# Designing an antibody against an Asgard-group ABM domain-containing protein

The target is an ABM domain-containing protein from the Asgard group.

Target sequence: MDSCKKDNSFVVMLKWDTMEEAHDKIKQKCILIQNVGNLLEKYQFGKTIVSYYRTGKLLLTEVDHIESILSKLFS

Starting antibody, VH (H:) then VL (L:), each numbered sequentially: VH: QVQLQQSGSELVRPGASVKLSCKASGYTFTDYNYHWVKQRPGQGLEWIGTISLEADYPYYDEKFKNKATLTVDTSSSTAFMQLSSLTSEDSAVYFCTRNNIPYSNRQPFAYWGQGTLVTVSA VL: QAVVTQESALTTSPGETVTLTCRSSTGAVTTSNYANWVQEKPDHFFTGLIGDTSKRFPGVPARFSGSLIGHKAALTITGAQTEDESVYFCALQIKTSWVFGGGTKLTVL

Predicted complex (target, then binder):
């Protein structure tokens, strides 16, 4: 039995009225590692990968503590 | 008022390790990320890596990921770089820098320490 | 590997406008390369000038400006002064690394 996951993943849905501000903070604090046209941008924040979708969906992978990461990204 | 005070010159033998320090003053140490840069005599600058206090994570240029180890001690407001397995290619002046605004990855080379000369000699 | 290229040397005169450029081997320089400009004076006295393409750091004289010109980052000194005689480095973020140019020696005669 595996008592520890290798990757912790979280989906965050941004509200429409905060998407532009959230996107700007991600761009400033994270390192862009991939851009897939107008669909998806992938960023690195430490060991965490932040995938920003144009729909306002964020997928965070390799997350140790989701509330800590979100506080750091958006504060 | 922002100051980055680096440790003194090092004369070391091949194969040894050295740990360089960069002590910050005049601001809140933990609000910023710290960067390390190498300058060999007669050569340009090379970025070694960045330690992000926000992400609690060291980023390295691929060339240096097996050479340098970046750490911090927040209680003394000091950033460190350890260089391992020293060779003559590691003889250089090493600088620490701080970014301009808190946690921004876009402006890493705003404030510079005075540099530390490392000489690797048989 | 990415190479960032600058003019090796430029000469200007007091009061003249001079532009230093910074080119990437991987393609056009854009705002996503977050160009930084740094001044080196003797002996190993480094001062940051500009980051994020055009953001002047606190205390940097207004005669220094950063921009994109064509496919390159540019540092423009409007009304050069004798104390501007220095070596100027650019740095570009390319993928996950910062890459410095070889530096431009500016002479002010």
């Amino acid at each position: 039995m595996d008592s520890c996951k290798k990757d912790n993943s979280f989906v965050v849905m941004l509200k429409w009225d905060t998407m532009e501000e959230a996107h700007d903070k991600i761009k400033q604090k994270c390192i862009l590692i991939q851009n897939v046209g107008n669909l998806l941008e992938k960023y690195q924040f430490g060991k965490t990968i932040v995938s920003y979708y144009r729909t306002g969906k964020l997928l965070l992978t390799e997350v140790d503590h989701i509330e800590s990461i979100l506080s750091k990204l958006f504060s | 008022q922002v100051q980055l005070q680096q440790s003194g010159s090092e004369l070391v033998r091949p194969g040894a390790s050295v740990k360089l320090s960069c002590k910050a003053s005049g601001y809140t140490f933990t609000d910023y990320n710290y960067h390390w840069v190498k300058q060999r005599p007669g050569q340009g600058l090379e970025w070694i890596g960045t330690i992000s206090l926000e992400a609690d994570y060291p980023y390295y240029d691929e060339k240096f990921k097996n050479k340098a180890t970046l750490t911090v001690d927040t209680s003394s407001s000091t950033a460190f770089m350890q260089l391992s397995s020293l060779t003559s290619e590691d003889s250089a002046v090493y600088f620490c820098t701080r970014n301009n605004i808190p946690y921004s990855n876009r402006q890493p080379f705003a404030y510079w320490g005075q540099g530390t000369l490392v000489t690797v000699s048989a | 590997q990415a190479v960032v290229t600058q003019e090796s040397a430029l000469t200007t005169s007091p009061g003249e406008t001079v532009t230093l450029t910074c080119r990437s081997s991987t393609g056009a320089v854009t705002t996503s390369n977050y160009a930084n400009w740094v001044q080196e004076k003797p002996d190993h006295f480094f001062t940051g000038l500009i980051g994020d393409t055009s953001k002047r750091f606190p205390g940097v004289p207004a005669r220094f400006s950063g921009s994109l010109i064509g496919h390159k980052a540019a540092l423009t000194i409007t009304g050069a002064q004798t104390e501007d005689e220095s070596v100027y480095f650019c740095a570009l973020q390319i993928k996950t690394s910062w890459v410095f140019g070889g530096g431009t020696k500016l002479t002010v005669l």

Every structure and binding outcome below comes from a prediction model; none of it has been measured.

## 1. H:Y59R + H:Y103W

Once H:Y59R and H:Y103W are in the sequence, affinity is predicted to be lower, so the starting design remains the running best. H:Tyr59 sits in CDR-H2, where it lies against the target's Ile31, Gln44 and Gly46, and its side chain hydrogen-bonds to the backbone of Gly46. H:Tyr103, in CDR-H3, makes only light contact with the target's Gln28 and Lys29. The model can't place either new side chain reliably, so there are no new contacts to read. A plausible reason is that arginine gives up tyrosine's aromatic ring at position 59, but the two mutations arrive together and this trial can't separate them.

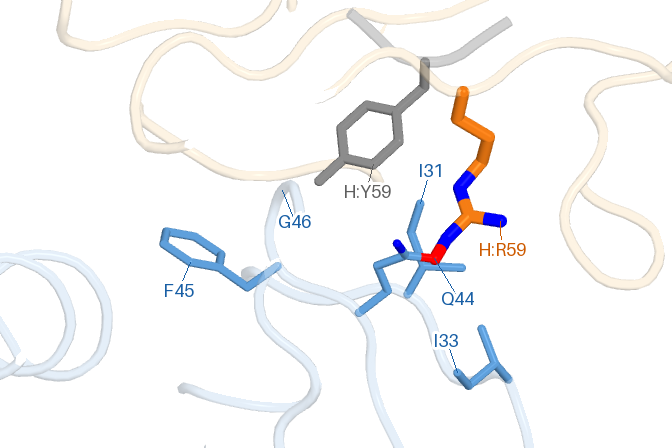
Close-up of H:Y59R with the target's Ile31, Ile33, Gln44, Phe45 and Gly46; the old side chain is gray, the new one orange and the target's residues blue. In every panel, a dashed line is a polar contact in that particular model; only those that persist from model to model count as bonds in the text.

## 2. H:Y103M

Against the target, H:Y103M makes for a binder predicted to be about the same, and the running best stays as it is. This trial looks at CDR-H3 position 103 by itself. Tyrosine touches the target's Gln28 and Lys29 only lightly, and methionine does the same. With so little contact on either side of the swap, there is probably not much here to win or lose.

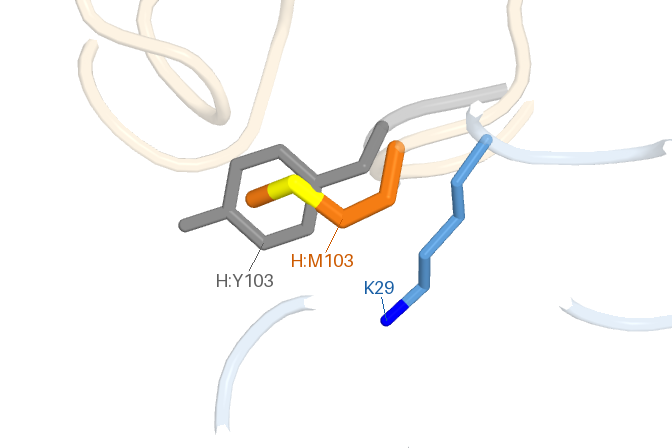
Close-up of H:Y103M with the target's Lys29.

## 3. L:T96E

Here's the takeaway for L:T96E: predicted binding holds roughly steady, and the mutation isn't carried forward. L:Thr96 is in CDR-L3 and rests against the target's Ile31. Glutamate still does that and also reaches the target's Ile33. The extra contact doesn't translate into a predicted gain, possibly because a charged side chain has little to offer two greasy isoleucines.

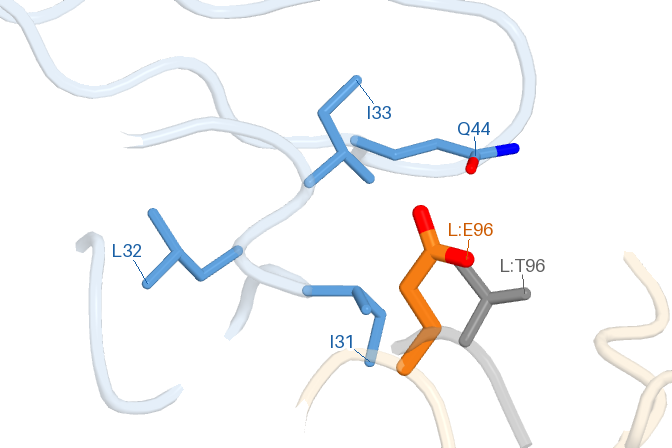
Close-up of L:T96E with the target's Ile31, Leu32, Ile33 and Gln44.

## 4. H:E54L

The short version for H:E54L: likely better binding, and this becomes the running best. H:Glu54, in CDR-H2, sits against the target's Lys29, Phe45 and Lys72. It forms a salt bridge with Lys29, and its backbone hydrogen-bonds to Lys72. Leucine gives up the salt bridge but keeps all three neighbors and the backbone hydrogen bond. The likely reason is that a nonpolar side chain suits Phe45 better than a charged one does, by enough to outweigh the lost charge pairing.

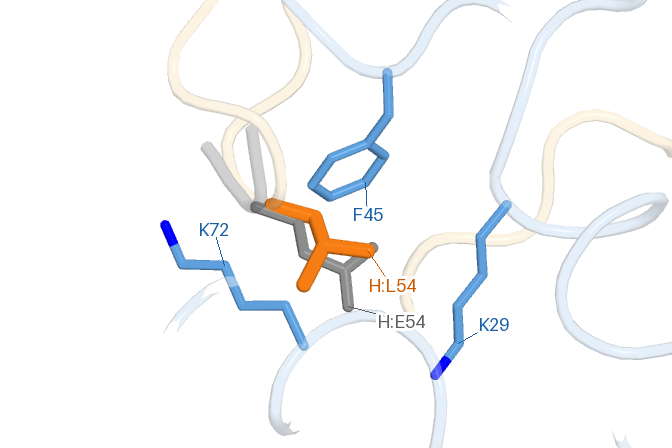
Close-up of H:E54L with the target's Lys29, Phe45 and Lys72.

## 5. H:L54V + H:N105R

Once H:L54V and H:N105R are in the sequence, affinity is predicted to be much lower, so neither is kept. In CDR-H2, H:Val54 holds on to the target's Phe45 but loses Lys29, Lys72 and the backbone hydrogen bond to Lys72. In CDR-H3, H:Asn105 pairs backbone to backbone with the target's Gln28, and its side chain hydrogen-bonds to the backbone of Lys29. Arginine keeps the backbone pairing and swaps the side-chain bond for contact with Lys29, Cys30 and Ile31.

Elsewhere, H:Tyr103 gains contact with Lys29, and H:Arg106 is no longer crowded against the like-charged Lys27. Valine's smaller size may explain the contacts lost at position 54, but the trial doesn't show how the penalty divides between the two mutations.

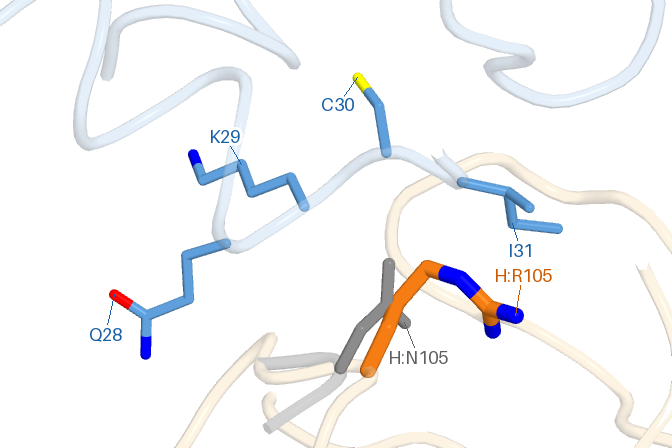
Close-up of H:N105R with the target's Gln28, Lys29, Cys30 and Ile31.

## 6. H:S52D

Against the target, H:S52D makes for a better binder, by prediction, and it joins H:Leu54 in the running best. H:Ser52 is in CDR-H2 and has no lasting contact with the target. Aspartate comes just close enough to touch the target's Lys29 lightly. Opposite charges could help here, though such a slight contact is thin support for that idea.

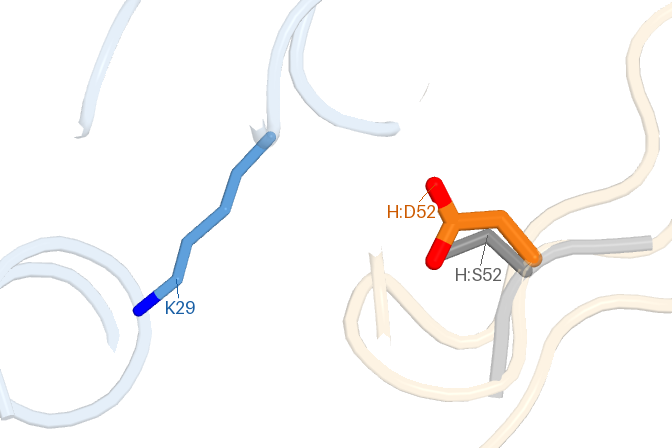
Close-up of H:S52D with the target's Lys29.

## 7. H:N105Q + L:T96V

Here's the takeaway for H:N105Q and L:T96V: predicted binding improves, and both go into the running best. In this background, the H:Asn105 side chain hydrogen-bonds to the backbone of the target's Cys30. Glutamine bonds to the backbone of Lys29 instead and also lies against Lys29, Cys30 and Ile31. The backbone pairing with Gln28 is unchanged. On the light chain, L:Val96 touches the target's Ile31 more lightly than threonine did. Glutamine's extra length probably accounts for the added contact at 105, but the improvement belongs to the pair.

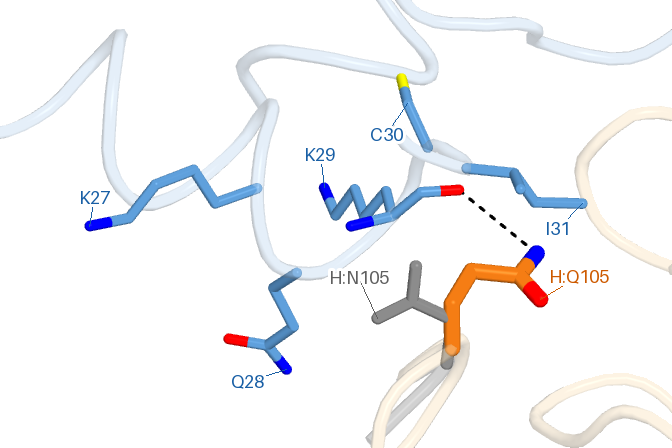
Close-up of H:N105Q with the target's Lys27, Gln28, Lys29, Cys30 and Ile31.

## 8. H:L54R

The short version for H:L54R: likely worse binding, so H:Leu54 stays. Arginine looks busy on paper. It still contacts the target's Phe45 and Lys72, and its side chain hydrogen-bonds to Ser75 and to the backbone of Ser71, Lys72 and Ser75. What it loses is leucine's contact with Lys29 and the backbone hydrogen bond to Lys72. It also brings a positive charge close to Lys29, and that repulsion may be why the new hydrogen bonds don't pay off.

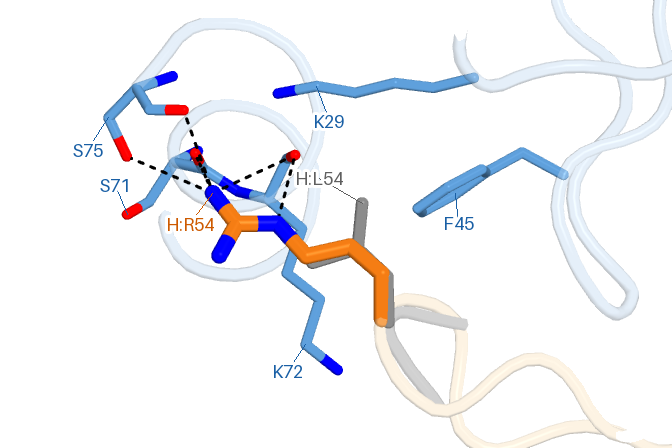
Close-up of H:L54R with the target's Lys29, Phe45, Ser71, Lys72 and Ser75.

## 9. H:L54G

Once H:L54G is in the sequence, affinity is predicted to be much lower, and the running best is unchanged. Glycine has no side chain to put against the target. Only faint contact with Phe45 and Lys72 remains, while Lys29 and the backbone hydrogen bond to Lys72 are lost. As this is a single mutation, the large predicted drop can be assigned to position 54, most likely because the leucine side chain is gone.

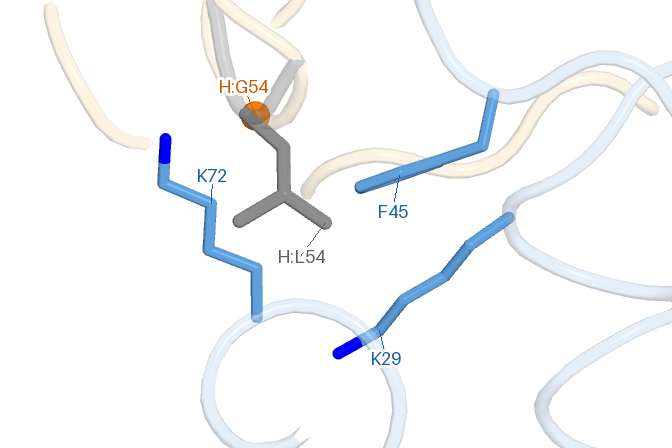
Close-up of H:L54G with the target's Lys29, Phe45 and Lys72.

## 10. H:Y59F + H:R106W

Against the target, H:Y59F and H:R106W together make for a worse binder, by prediction, so both are dropped. H:Phe59 keeps tyrosine's contacts with the target's Ile31, Gln44 and Gly46 but loses the hydrogen bond to the backbone of Gly46. In CDR-H3, H:Arg106 hydrogen-bonds to the backbone of Lys27 while sitting close to that residue's like charge. Tryptophan keeps the hydrogen bond, removes the charge clash and adds contact with Gln28. On contacts alone, the missing tyrosine hydroxyl is the more obvious loss, though the pairing leaves that unproven.

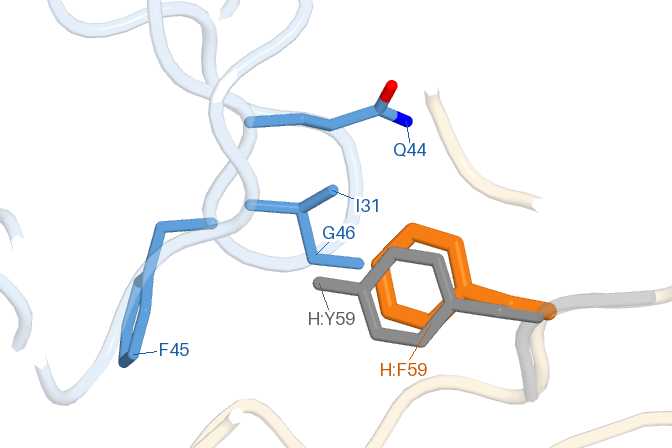
Close-up of H:Y59F with the target's Ile31, Gln44, Phe45 and Gly46.

## 11. L:S32D + L:Y34S

Here's the takeaway for L:S32D and L:Y34S: predicted binding improves, and both enter the running best. The two positions are in CDR-L1. L:Ser32 only grazes the target's Leu32, whereas aspartate settles against it and adds a hydrogen bond to Asn35. L:Tyr34 has light contact with the target's Lys27 and Leu32, and serine has no lasting contact at all.

There are costs on the heavy chain: H:Gln105 loses its side-chain bond to the backbone of Lys29, and H:Arg106 loses its contact with Lys27. The new polar link to Asn35 is the likeliest benefit, but the mutations were not tried separately.

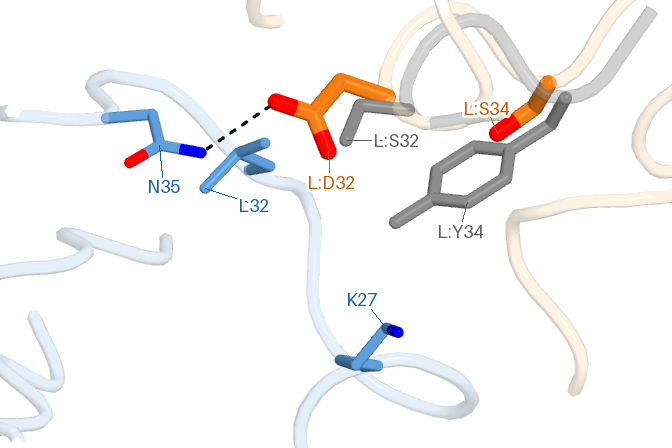
Close-up of L:S32D and L:Y34S with the target's Lys27, Leu32 and Asn35.

## 12. H:D52S

The short version for H:D52S: likely little or no change, so H:Asp52 stays in the running best. This reverses the mutation from trial 6. Serine loses the faint touch on the target's Lys29, while H:Tyr103 gains contact with Lys29 and L:Asp52 forms a hydrogen bond to Gln28. Those gains may make up for the loss. Either way, aspartate's predicted benefit seems to depend on the rest of the sequence.

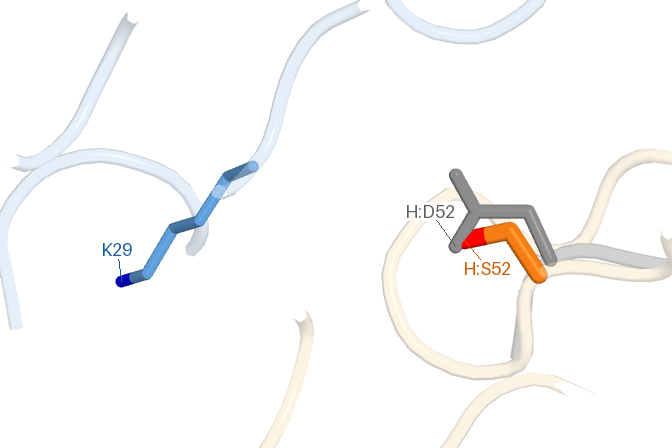
Close-up of H:D52S with the target's Lys29.

## 13. H:Q105N

Once H:Q105N is in the sequence, affinity is predicted to be about the same, and H:Gln105 is kept. Asparagine preserves the backbone pairing with the target's Gln28. Its side chain hydrogen-bonds to the backbone of Lys29 and still contacts Ile31, but the contacts with Lys29 and Cys30 seen with glutamine are gone. A hydrogen bond gained for some contact lost looks like an even trade.

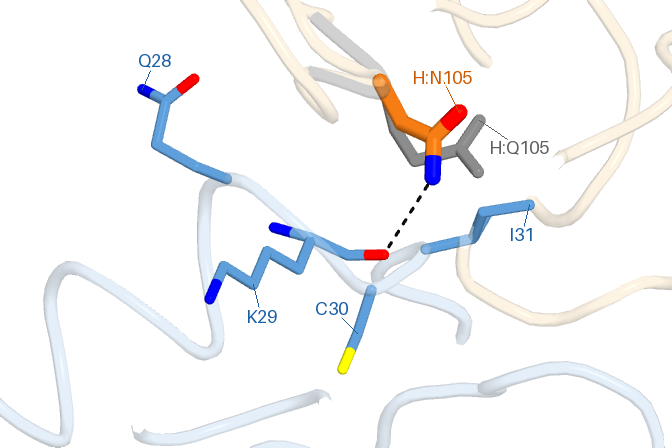
Close-up of H:Q105N with the target's Gln28, Lys29, Cys30 and Ile31.

## 14. H:Q105R + L:K95G

Against the target, H:Q105R and L:K95G make for a worse binder, by prediction, and neither is carried forward. H:Arg105 keeps the backbone pairing and lies against the target's Gln28, Lys29, Cys30 and Ile31, slightly more than glutamine covers. In CDR-L3, L:Lys95 lightly touches Ile31, Leu32 and Ile33, and glycine loses the last of these. H:Tyr103 gains contact with Lys29. The contacts don't really explain the result. A positive charge beside Lys29 is one possible cost, but the glycine could matter too.

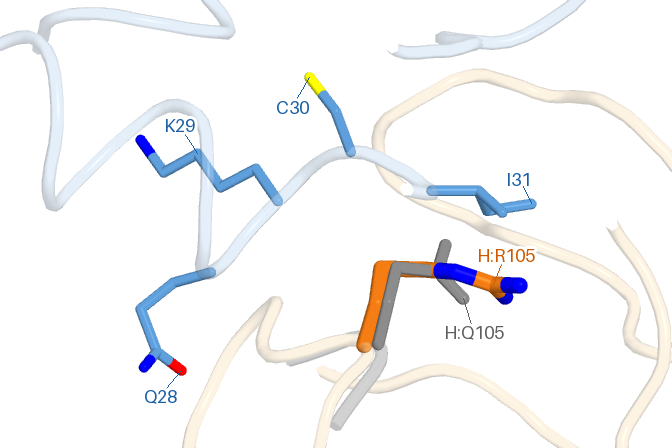
Close-up of H:Q105R with the target's Gln28, Lys29, Cys30 and Ile31.

## 15. H:Y59K + L:V96P

Here's the takeaway for H:Y59K and L:V96P: predicted binding deteriorates badly, and the running best stands. H:Lys59 is left with one hydrogen bond to the target's Gln44, without tyrosine's contacts with Ile31 and Gly46 or its bond to the Gly46 backbone. L:Val96 lightly touches Ile31, Ile33 and Gln44, while proline has no lasting contact. H:Tyr103 gains contact with Lys29, which evidently isn't enough. Losing the aromatic ring at 59 is the larger visible change, though the trial can't isolate it.

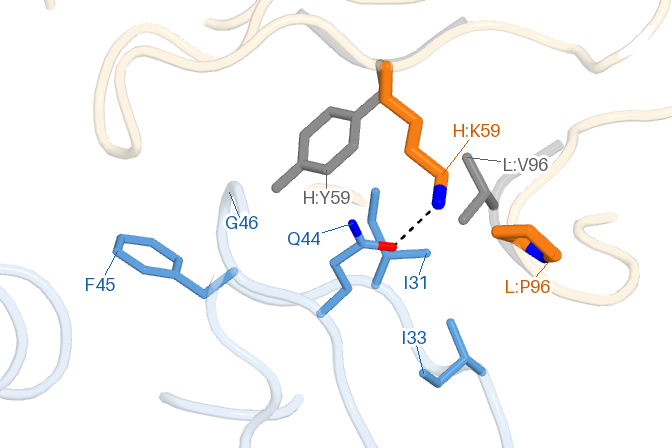
Close-up of H:Y59K and L:V96P with the target's Ile31, Ile33, Gln44, Phe45 and Gly46.

## The overall best design

The overall best is the design from trial 11. It carries H:S52D, H:E54L, H:N105Q, L:S32D, L:Y34S and L:T96V, and it is predicted to bind far better than the starting antibody.

Final sequence: VH: QVQLQQSGSELVRPGASVKLSCKASGYTFTDYNYHWVKQRPGQGLEWIGTIDLLADYPYYDEKFKNKATLTVDTSSSTAFMQLSSLTSEDSAVYFCTRNNIPYSQRQPFAYWGQGTLVTVSA VL: QAVVTQESALTTSPGETVTLTCRSSTGAVTTDNSANWVQEKPDHFFTGLIGDTSKRFPGVPARFSGSLIGHKAALTITGAQTEDESVYFCALQIKVSWVFGGGTKLTVL

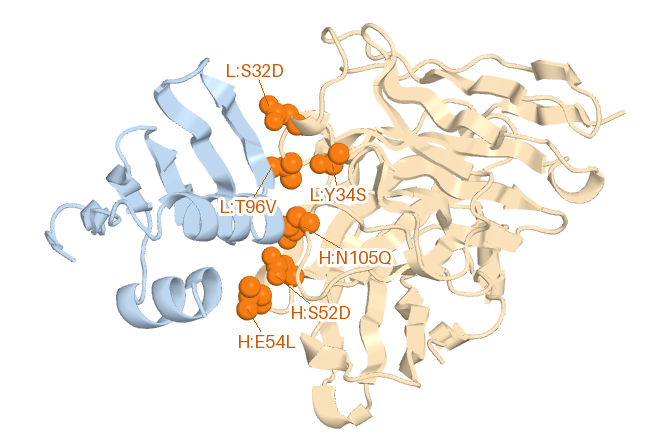
The whole final complex, with the target pale blue, the binder pale orange and the side chains that differ from the start shown as orange spheres.

## What this target wants from a binder

The predictions favor a CDR-H2 that does much of the work. Position H:54 wants a mid-sized nonpolar side chain against the target's Phe45, between Lys29 and Lys72. Leucine beats glutamate, arginine and glycine there in single swaps, and valine fails in a pair. H:Tyr59 is best left alone: arginine, phenylalanine and lysine all come out worse, though always alongside a second mutation. Next to them, H:Ala55 rests on Phe45, and H:Tyr57 covers Gly46 and Lys47.

In CDR-H3, position H:105 favors a neutral polar side chain beside its backbone pairing with Gln28. Glutamine and asparagine look interchangeable in the final background, while arginine appears only in losing pairs. In CDR-L1, L:Asp32 offers a polar link to Asn35, with credit shared with L:Ser34.

Some positions are forgiving. H:103 accepts methionine, L:96 accepts glutamate, and aspartate at H:52 helps in one background but makes little difference in another. The main things to avoid are added positive charge near Lys29 and Lys72, most clearly at H:54, and any loss of side-chain bulk at that same position. Counting contacts isn't enough either, since arginine at H:54 gains several hydrogen bonds and is still predicted to bind worse.